The target is the ThiamineS protein from Dethiobacter alkaliphilus.

Target sequence: MKVIRVFLHNFLDTYSGQGPETELEILDGWQVRDVLAAIGIEPEIIGVVLVNKKLADKDTEIKANDRVDLYPLFGGG

Starting antibody Fv: VH: EVQLVESGGGLVQPGGSLRLSCAASGFTIDDYKMHWVRQAPGKGLEWVAVIIARIELTAYADSVKGRFTISADTSKNTAYLQMNSLRAEDTAVYYCARLELGISSADDYWGQGTLVTVSS VL: DIQMTQSPSSLSASVGDRVTITCRASQDISIKLAWYQQKPGKAPKLLIYSASSLQSGVPSRFSGSGSGTDFTLTISSLQPEDFATYYCQQHIGNRLTFGQGTKVEIK

Folding the sequences together gives this model.
Amino acid sequence: MKVIRVFLHNFLDTYSGQGPETELEILDGWQVRDVLAAIGIEPEIIGVVLVNKKLADKDTEIKANDRVDLYPLFGGG
Amino acid sequence: EVQLVESGGGLVQPGGSLRLSCAASGFTIDDYKMHWVRQAPGKGLEWVAVIIARIELTAYADSVKGRFTISADTSKNTAYLQMNSLRAEDTAVYYCARLELGISSADDYWGQGTLVTVSS
Amino acid sequence: DIQMTQSPSSLSASVGDRVTITCRASQDISIKLAWYQQKPGKAPKLLIYSASSLQSGVPSRFSGSGSGTDFTLTISSLQPEDFATYYCQQHIGNRLTFGQGTKVEIK
Repeated sequence: MKVIRVFLHNFLDTYSGQGPETELEILDGWQVRDVLAAIGIEPEIIGVVLVNKKLADKDTEIKANDRVDLYPLFGGG
Repeated sequence: EVQLVESGGGLVQPGGSLRLSCAASGFTIDDYKMHWVRQAPGKGLEWVAVIIARIELTAYADSVKGRFTISADTSKNTAYLQMNSLRAEDTAVYYCARLELGISSADDYWGQGTLVTVSS
Repeated sequence: DIQMTQSPSSLSASVGDRVTITCRASQDISIKLAWYQQKPGKAPKLLIYSASSLQSGVPSRFSGSGSGTDFTLTISSLQPEDFATYYCQQHIGNRLTFGQGTKVEIK
């Protein structure tokens, strides 16, 4: 079983219906955008992605035991 | 253009099984959330299930969990609803829908529905 | 699952009336609420998404408000084509729940 930790910053926990930290089961080859789909967050509202505390993007591949931090995009409509 | 066409509805006895199909055109179902929503005669809308085929994510309403299975065949661009252990209360028009409900834009696409009647 | 409770279940109104329909969620759903219109024999049609955003092609007499657990659909001046059944629907995460519906009838 491949699991990651996802941290949802600012309003993202309420917006997704998740707590501020959650564990997520993943499949081989998932990217950050797949994590977003699984938790029900549109990629367009995410401004900053960290994988293992390093700057990443939505196409970054996720592996078991990774830490993913997500911050919203501020501004815009 | 986006189209959804449901098929497979009909009359079935309680305890029986039926498989519904939702043939999609104008988009690739792998890229979108696909839902089944049903409506019993004279009643309100009830969400049944969702699939996100690309990530193998499914979810079900409590009323159908364990009895219904949503699936997709991306090579046929078709979603399915396998309904087992059918009960009279499953009688409804079943809609297939692609629902995109975002913060800055949204779209809804619905089929015309297929009637399932569960009666002895 | 998140339960959605609409009020009233039905109402009678005249053309030109202001109509207000409410929807309450069993837990905080942020702004993740949509409103649909449905006429007999037809699939539902999206009116409002994200609590207050008007869908393209929907008349401006329709408006939505609220966040958290309490939401409102308002029709500012009811027209003959607005006699229909209205549903709220939460869309938090990947699961959906509809309210039981509100039938708007001609007085």

Every structure and every effect on binding described here is a computed prediction, presumably a reasonable guess, and none has been measured.

The first variant has valine in place of VH Leu57, which rests against target Ala38. (Binder residues are marked VH or VL and numbered sequentially along each chain; unmarked residues are the target's.) It ranks better than the starting design and becomes the current lead. The valine keeps Ala38 and also meets Trp30, while VH Ile103 gains side-chain packing against Glu42. The shorter, branched side chain probably fits this nonpolar patch more snugly.

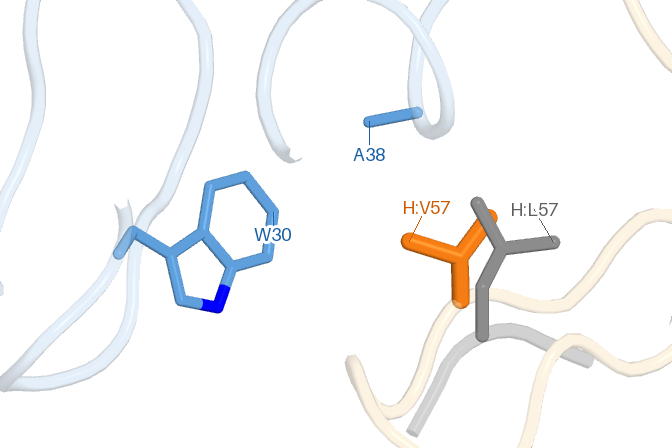
Valine in place of VH Leu57 near Trp30 and Ala38, with the old side chain gray, the new one orange and target residues blue. In every panel, a dashed line is a polar contact in that particular model; the discussion ignores those that don't recur across predictions.

Next, lysine replaces VH Arg54, which forms a salt bridge with Asp34, and proline replaces VH Ile103, which lies against Glu42 and Ile45. The variant scores below the current lead and is dropped. The proline keeps both neighbors and adds Glu44, but the lysine finds no lasting partner. Losing the salt bridge is a plausible cause, though proline may also strain its loop.

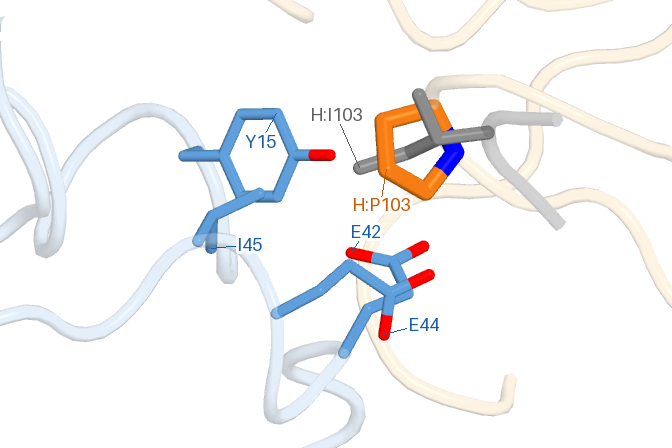
Proline in place of VH Ile103, with Tyr15, Glu42, Glu44 and Ile45.

Another variant puts leucine in place of VH Ile103, at Glu42 and Ile45, and tryptophan in place of VL Asp28, which touches Thr14. The pair is predicted to stabilize the complex, and both mutations carry forward. The leucine trades Ile45 for Glu44, and the tryptophan spreads over Phe11, Thr14 and Tyr15. A broad ring suits this aromatic stretch of helix and may explain the gain, but neither mutation is tested alone.

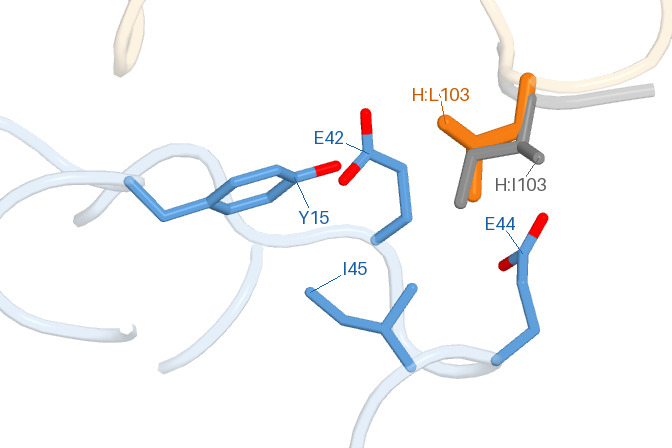
Leucine in place of VH Ile103, with Tyr15, Glu42, Glu44 and Ile45.

Leucine then replaces VH Ile55, which covers Trp30, Asp34, Ala37 and Ala38. Isoleucine returns in place of VH Leu103, at Glu42 and Glu44, and histidine replaces VL Ser30, which touches Tyr15. This is a better predicted binder and becomes the current lead. VH Leu55 keeps only Trp30 and Asp34, and VH Ile103 recovers Ile45. VL His30 packs against Phe11 and Tyr15 and hydrogen-bonds to Thr14 and the Tyr15 backbone, while VL Trp28 loses its contacts there. A ring that both packs and hydrogen-bonds may serve this helix better, though the three mutations share the credit.

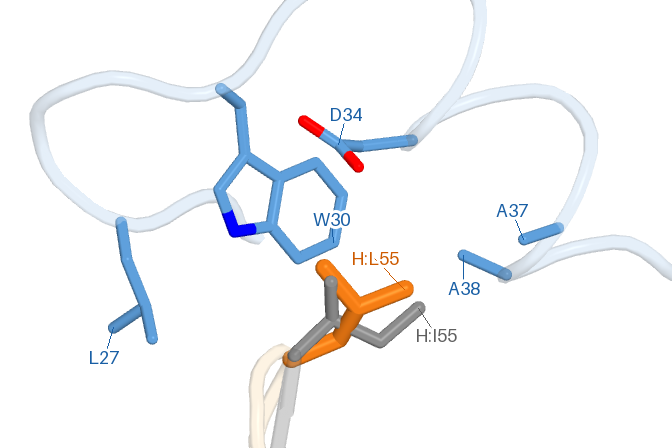
Leucine in place of VH Ile55, with Leu27, Trp30, Asp34, Ala37 and Ala38.

A single mutation restores isoleucine in place of VH Leu55, which lies on Trp30 and Asp34. It ranks about level with the current lead, which keeps its leucine. The isoleucine regains Ala37 and Ala38 to no evident benefit. Either side chain seems to serve, so the preceding gain probably comes from VL His30, VH Ile103 or both.

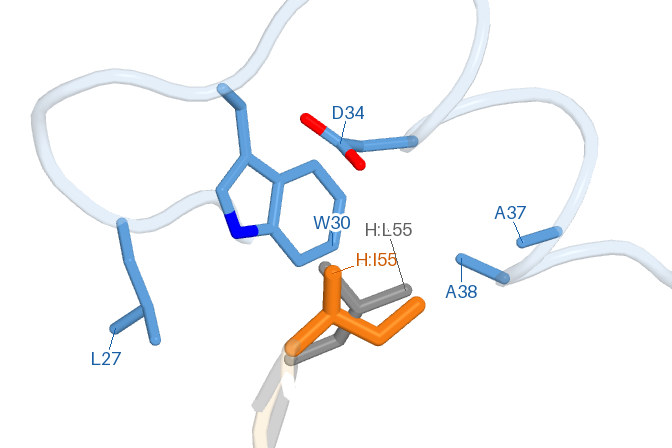
Isoleucine in place of VH Leu55, with Leu27, Trp30, Asp34, Ala37 and Ala38.

The next variant has serine in place of VH Leu55, at Trp30 and Asp34, and threonine in place of VH Ser104, which grazes Glu44. It also has isoleucine in place of VL Gly93, which lies loosely beside Tyr15, Ser16, Ile39 and Gly40. The calculation strongly disfavors it. The serine hydrogen-bonds to Asp34 but leaves Trp30, the threonine holds nothing, and VL Ile93 meets Tyr15. The binder shifts, gaining a salt bridge from VH Lys33 to Glu42 while VH Ile103 loses Glu42 and Ile45. The new polar contacts apparently cannot repay the lost packing.

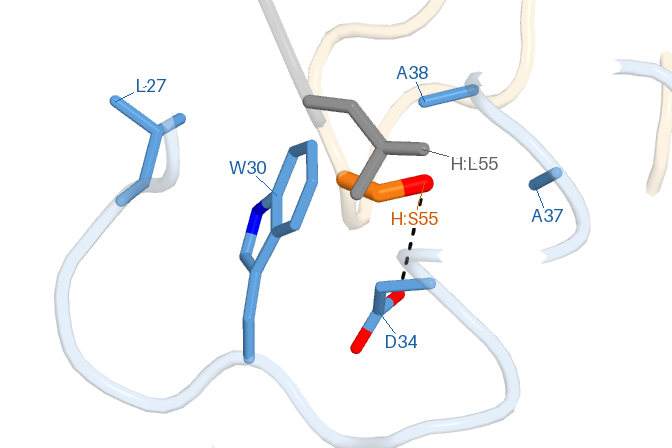
Serine in place of VH Leu55, with Leu27, Trp30, Asp34, Ala37 and Ala38.

Lysine in place of VH Arg54, the partner of Asp34, is now combined with proline in place of VH Ser104, near Glu44, and serine in place of VL Ile92, which sits on Tyr15. The variant ranks far worse than the current lead. No reliable binding mode emerges, so there are no new contacts to read. Weakening the holds on Asp34 and Tyr15 together could account for the result.

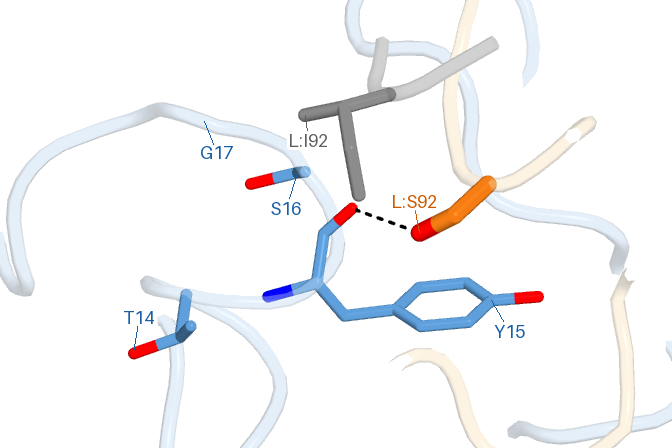
Serine in place of VL Ile92, with Thr14, Tyr15, Ser16 and Gly17.

In another combination, leucine replaces VH Arg54 at Asp34, isoleucine replaces VH Glu56 at Leu27, and aspartate replaces VL Gly93 beside Tyr15, Ser16, Ile39 and Gly40. It scores far below the current lead, and its placement on the target is uncertain. Leucine cannot form the salt bridge, and aspartate brings charge toward an already acidic surface; either might be responsible.

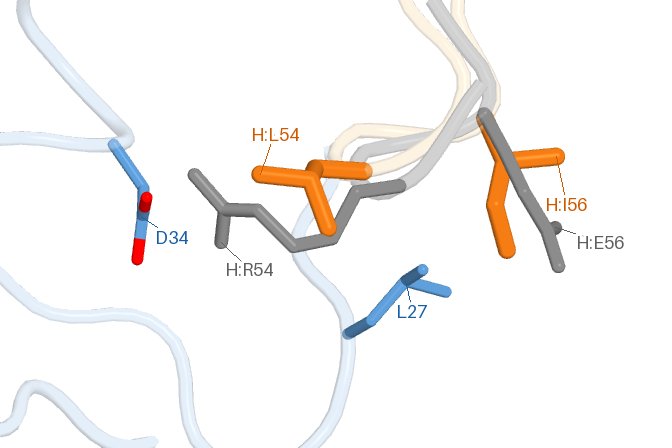
Leucine in place of VH Arg54 and isoleucine in place of VH Glu56, laid onto the current lead's pose, with Leu27 and Asp34.

Three small residues with only glancing contacts change next: threonine in place of VH Gly102, near Glu42; alanine in place of VH Ser104, near Glu44; and leucine in place of VL Gly93, near Tyr15 and Gly40. Together they are predicted to destabilize the complex greatly. The leucine reaches Ser16 and Gly17, while the threonine and alanine add nothing. VH Ile103 gains a backbone hydrogen bond to Glu42 but loses Ile45, and VL His30 loses Phe11 and its bond to Thr14. The glycines may provide room or loop shapes that these neighbors need.

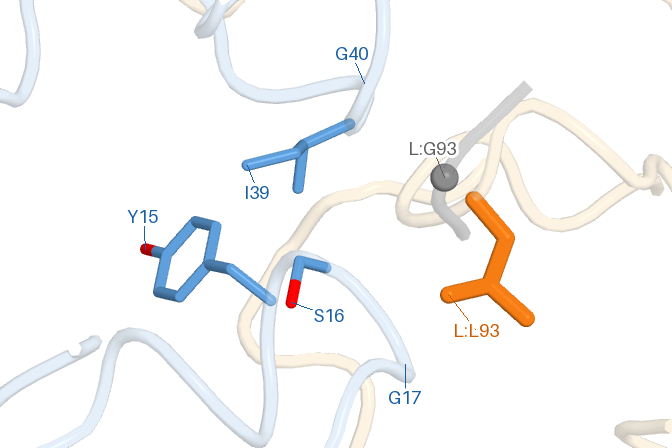
Leucine in place of VL Gly93, with Tyr15, Ser16, Gly17, Ile39 and Gly40.

Arginine then stands in place of VH Lys33, which brushes Ala37 and Gly40, with leucine in place of VH Ile103, at Glu42 and Ile45, and lysine in place of VL Ile92, on Tyr15. The result is a much poorer predicted binder. The arginine hydrogen-bonds to the Ala37 backbone, and the lysine to the Thr14 backbone while keeping Tyr15. However, the leucine misses Ile45, and VL His30 loses Phe11 and its Thr14 bond, which probably outweighs the gains.

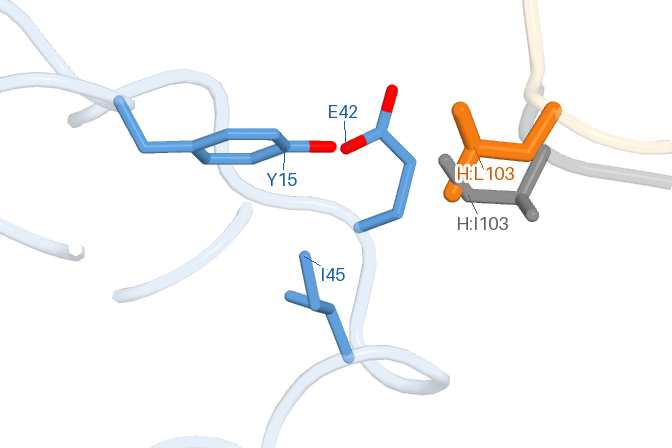
Leucine in place of VH Ile103, with Tyr15, Glu42 and Ile45.

The following variant puts asparagine in place of VH Arg54, at Asp34, and isoleucine in place of VH Val57, on Ala38. Lysine replaces VL Asn94, which hydrogen-bonds to the backbone of Ala37 and Ala38. It ranks far worse, with no dependable model of the complex. Removing both the salt bridge and the asparagine that anchors the same helix is a likely reason.

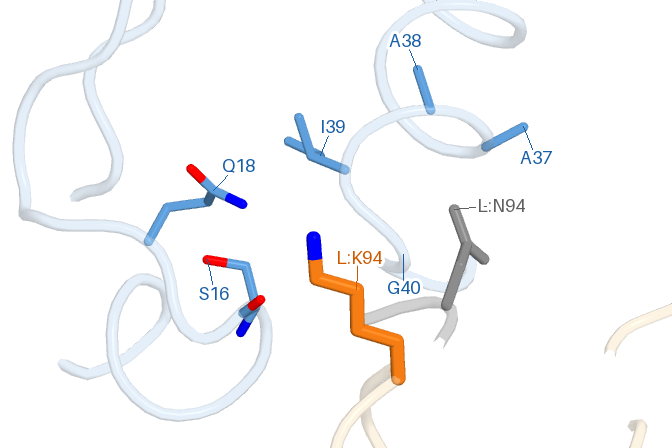
Lysine in place of VL Asn94, with Ser16, Gln18, Ala37, Ala38, Ile39 and Gly40.

Proline in place of VH Leu55, at Trp30 and Asp34, comes with arginine in place of VH Gly102, near Glu42, and leucine in place of VH Ile103, at Glu42 and Ile45. This set is heavily disfavored by the calculation. The proline keeps the old contacts and adds Ala37, but the arginine forms no salt bridge with Glu42 or Glu44, and the leucine only skims the target. VH Glu56 leaves Leu27, and VL His30 loses Phe11 and its Thr14 bond. The interface seems to loosen broadly, with no single mutation clearly to blame.

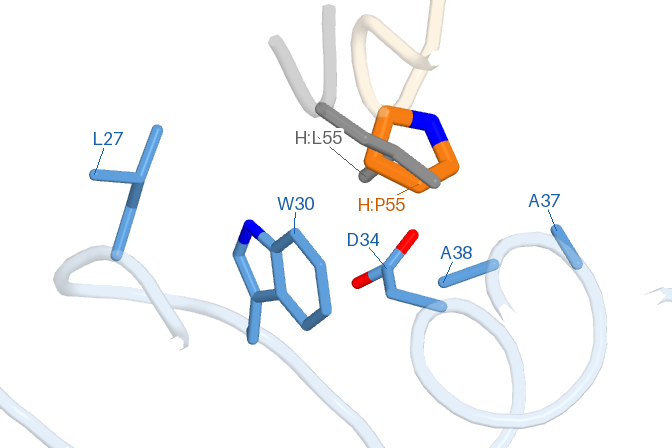
Proline in place of VH Leu55, with Leu27, Trp30, Asp34, Ala37 and Ala38.

Threonine next replaces VH Leu55, on Trp30 and Asp34, while leucine replaces VL Gly93, beside Tyr15, Ser16, Ile39 and Gly40. The variant scores far below the current lead and settles into no trustworthy arrangement. Less nonpolar cover for Trp30, crowding at the former glycine, or both could explain it.

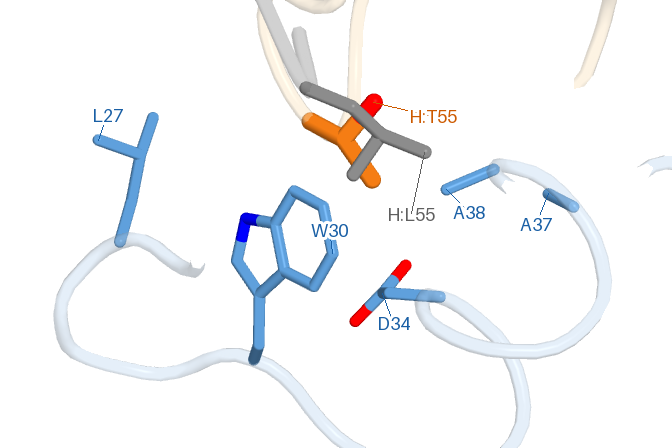
Threonine in place of VH Leu55, with Leu27, Trp30, Asp34, Ala37 and Ala38.

Two neighbors change together: arginine in place of VH Leu55, at Trp30 and Asp34, and proline in place of VH Glu56, at Leu27. A large destabilization of the complex is predicted. The new arginine touches Ala37 and pairs with Asp34, but VH Arg54 loses its own salt bridge there. Packing on Trp30 is gone, and the proline hardly reaches Leu27. The variant appears to give up packing merely to move an existing charge pair.

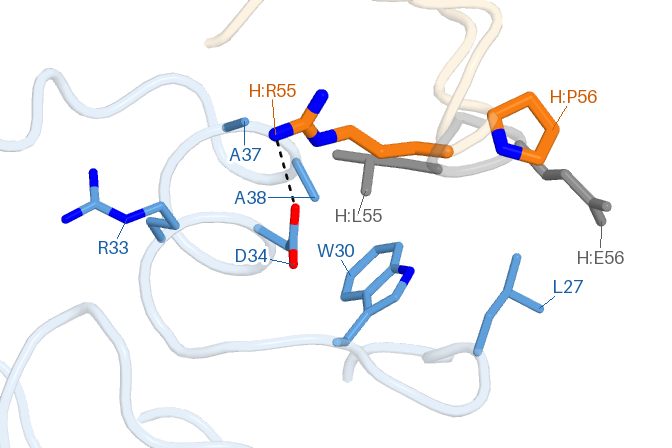
Arginine in place of VH Leu55 and proline in place of VH Glu56, with Leu27, Trp30, Arg33, Asp34, Ala37 and Ala38.

Glycine in place of VH Leu55, which covers Trp30 and Asp34, is tested alone. It makes a far poorer predicted binder. The glycine only brushes Leu27 and Trp30. Since isoleucine serves as well as leucine, the position probably needs nonpolar bulk against Trp30, although glycine may also make the loop too flexible.

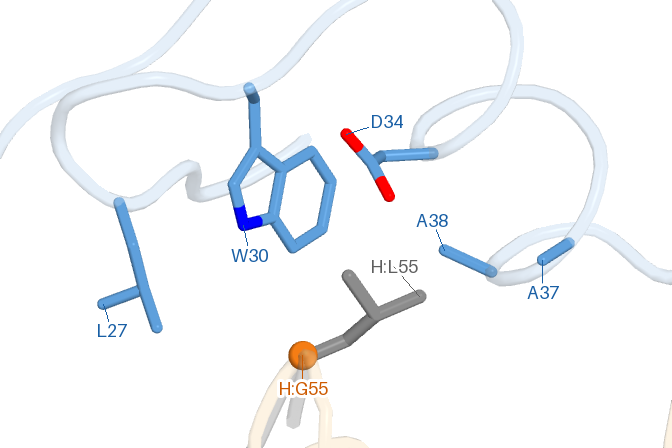
Glycine in place of VH Leu55, with Leu27, Trp30, Asp34, Ala37 and Ala38.

Another single mutation puts isoleucine in place of VL Asn94, the hydrogen-bond partner of the Ala37 and Ala38 backbone. It ranks far worse than the current lead. The isoleucine sits loosely by Ala37 through Gly40 and cannot make those bonds. VH Leu55 gains Ala37, but VH Ile103 loses Ile45, and VL His30 loses Phe11 and its Thr14 bond. The asparagine's amide likely satisfies exposed carbonyls at the helix end and helps seat both chains.

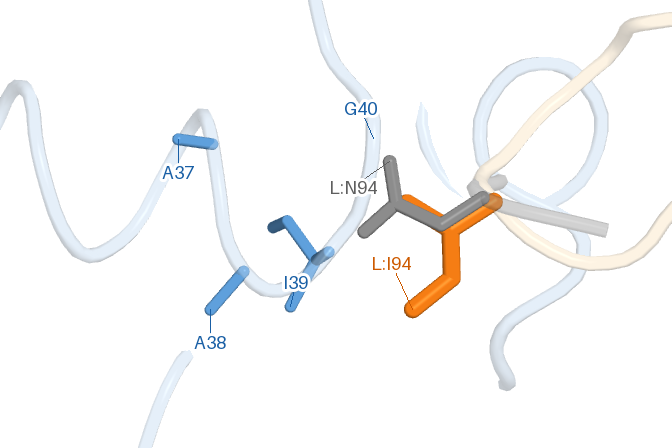
Isoleucine in place of VL Asn94, with Ala37, Ala38, Ile39 and Gly40.

Tyrosine in place of VH Arg54, at Asp34, is joined by aspartate in place of VH Glu56, at Leu27, and threonine in place of VL Asn94, at the Ala37 and Ala38 backbone. The calculation disfavors the variant by a wide margin and cannot place it with confidence. Tyrosine lacks arginine's charge, and threonine may be too short to substitute for the amide, but these effects cannot be separated.

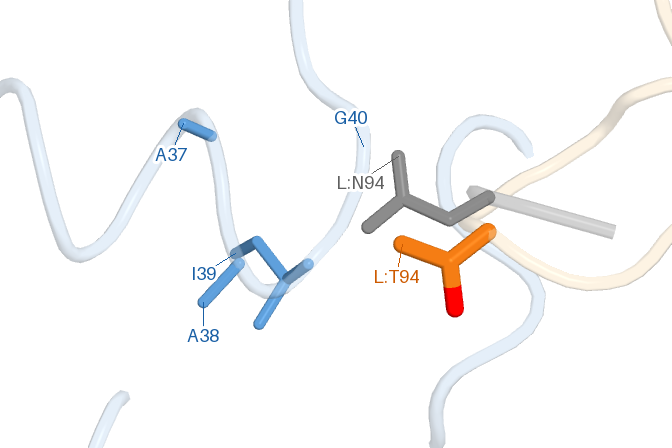
Threonine in place of VL Asn94, with Ala37, Ala38, Ile39 and Gly40.

A further variant has leucine in place of VH Gly102, which grazes Glu42, and serine in place of VH Ile103, which lies on Glu42 and Ile45. It scores far below the current lead. The leucine adds no firm contact, and the serine hydrogen-bonds to Glu42 through side chain and backbone but abandons Ile45. VL His30 again loses Phe11 and its Thr14 bond. Hydrogen bonds to an exposed glutamate are probably a poor exchange for nonpolar packing, though the added bulk next door may also contribute.

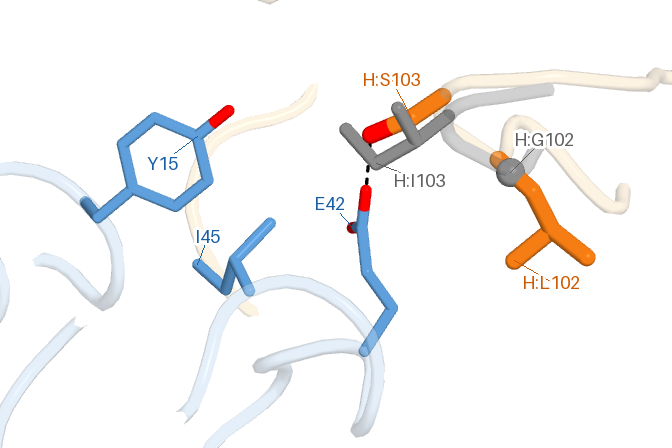
Serine in place of VH Ile103 and leucine in place of VH Gly102, with Tyr15, Glu42 and Ile45.

The best design overall is the fourth variant, which ranks far better than the start and has a confidently predicted interface. It carries leucine in place of VH Ile55, valine in place of VH Leu57, tryptophan in place of VL Asp28 and histidine in place of VL Ser30.

Final design: VH: EVQLVESGGGLVQPGGSLRLSCAASGFTIDDYKMHWVRQAPGKGLEWVAVIIARLEVTAYADSVKGRFTISADTSKNTAYLQMNSLRAEDTAVYYCARLELGISSADDYWGQGTLVTVSS VL: DIQMTQSPSSLSASVGDRVTITCRASQWIHIKLAWYQQKPGKAPKLLIYSASSLQSGVPSRFSGSGSGTDFTLTISSLQPEDFATYYCQQHIGNRLTFGQGTKVEIK

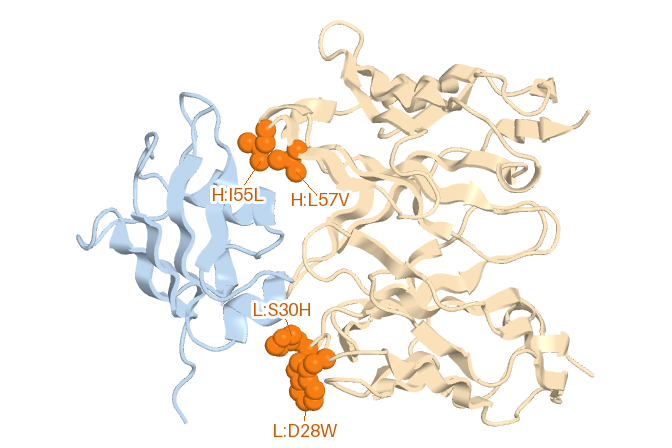
The whole final complex, with the target pale blue, the binder pale orange and side chains that differ from the start as orange spheres.

Along the helix from Asp34 to Ala38 and the adjoining Trp30, the predictions favor leucine or isoleucine at VH 55, a compact valine at VH 57, and asparagine at VL 94 to bond with the backbone. Single mutations support each of these. They also favor arginine at VH 54 for Asp34: every variant that replaces it ranks worse, though always with other mutations present. VH Glu56 adds packing on Leu27.

Around Phe11, Thr14 and Tyr15, the favored arrangement is a hydrogen-bonding ring, VL His30, supported by VL Ile92 and VL Lys32 against Tyr15. That lysine also bonds to the Gly40 backbone and pairs with Glu42, while nonpolar VH Ile103 covers Glu42 and Ile45. VL Trp28 is retained but makes no firm contact in the final model.

The predictions argue against removing the nonpolar bulk at VH 55 or the amide at VL 94. On evidence from combined mutations only, they also argue against enlarging VL Gly93 or VH Gly102, and against trading packing on Trp30 or Ile45 for extra polar contacts.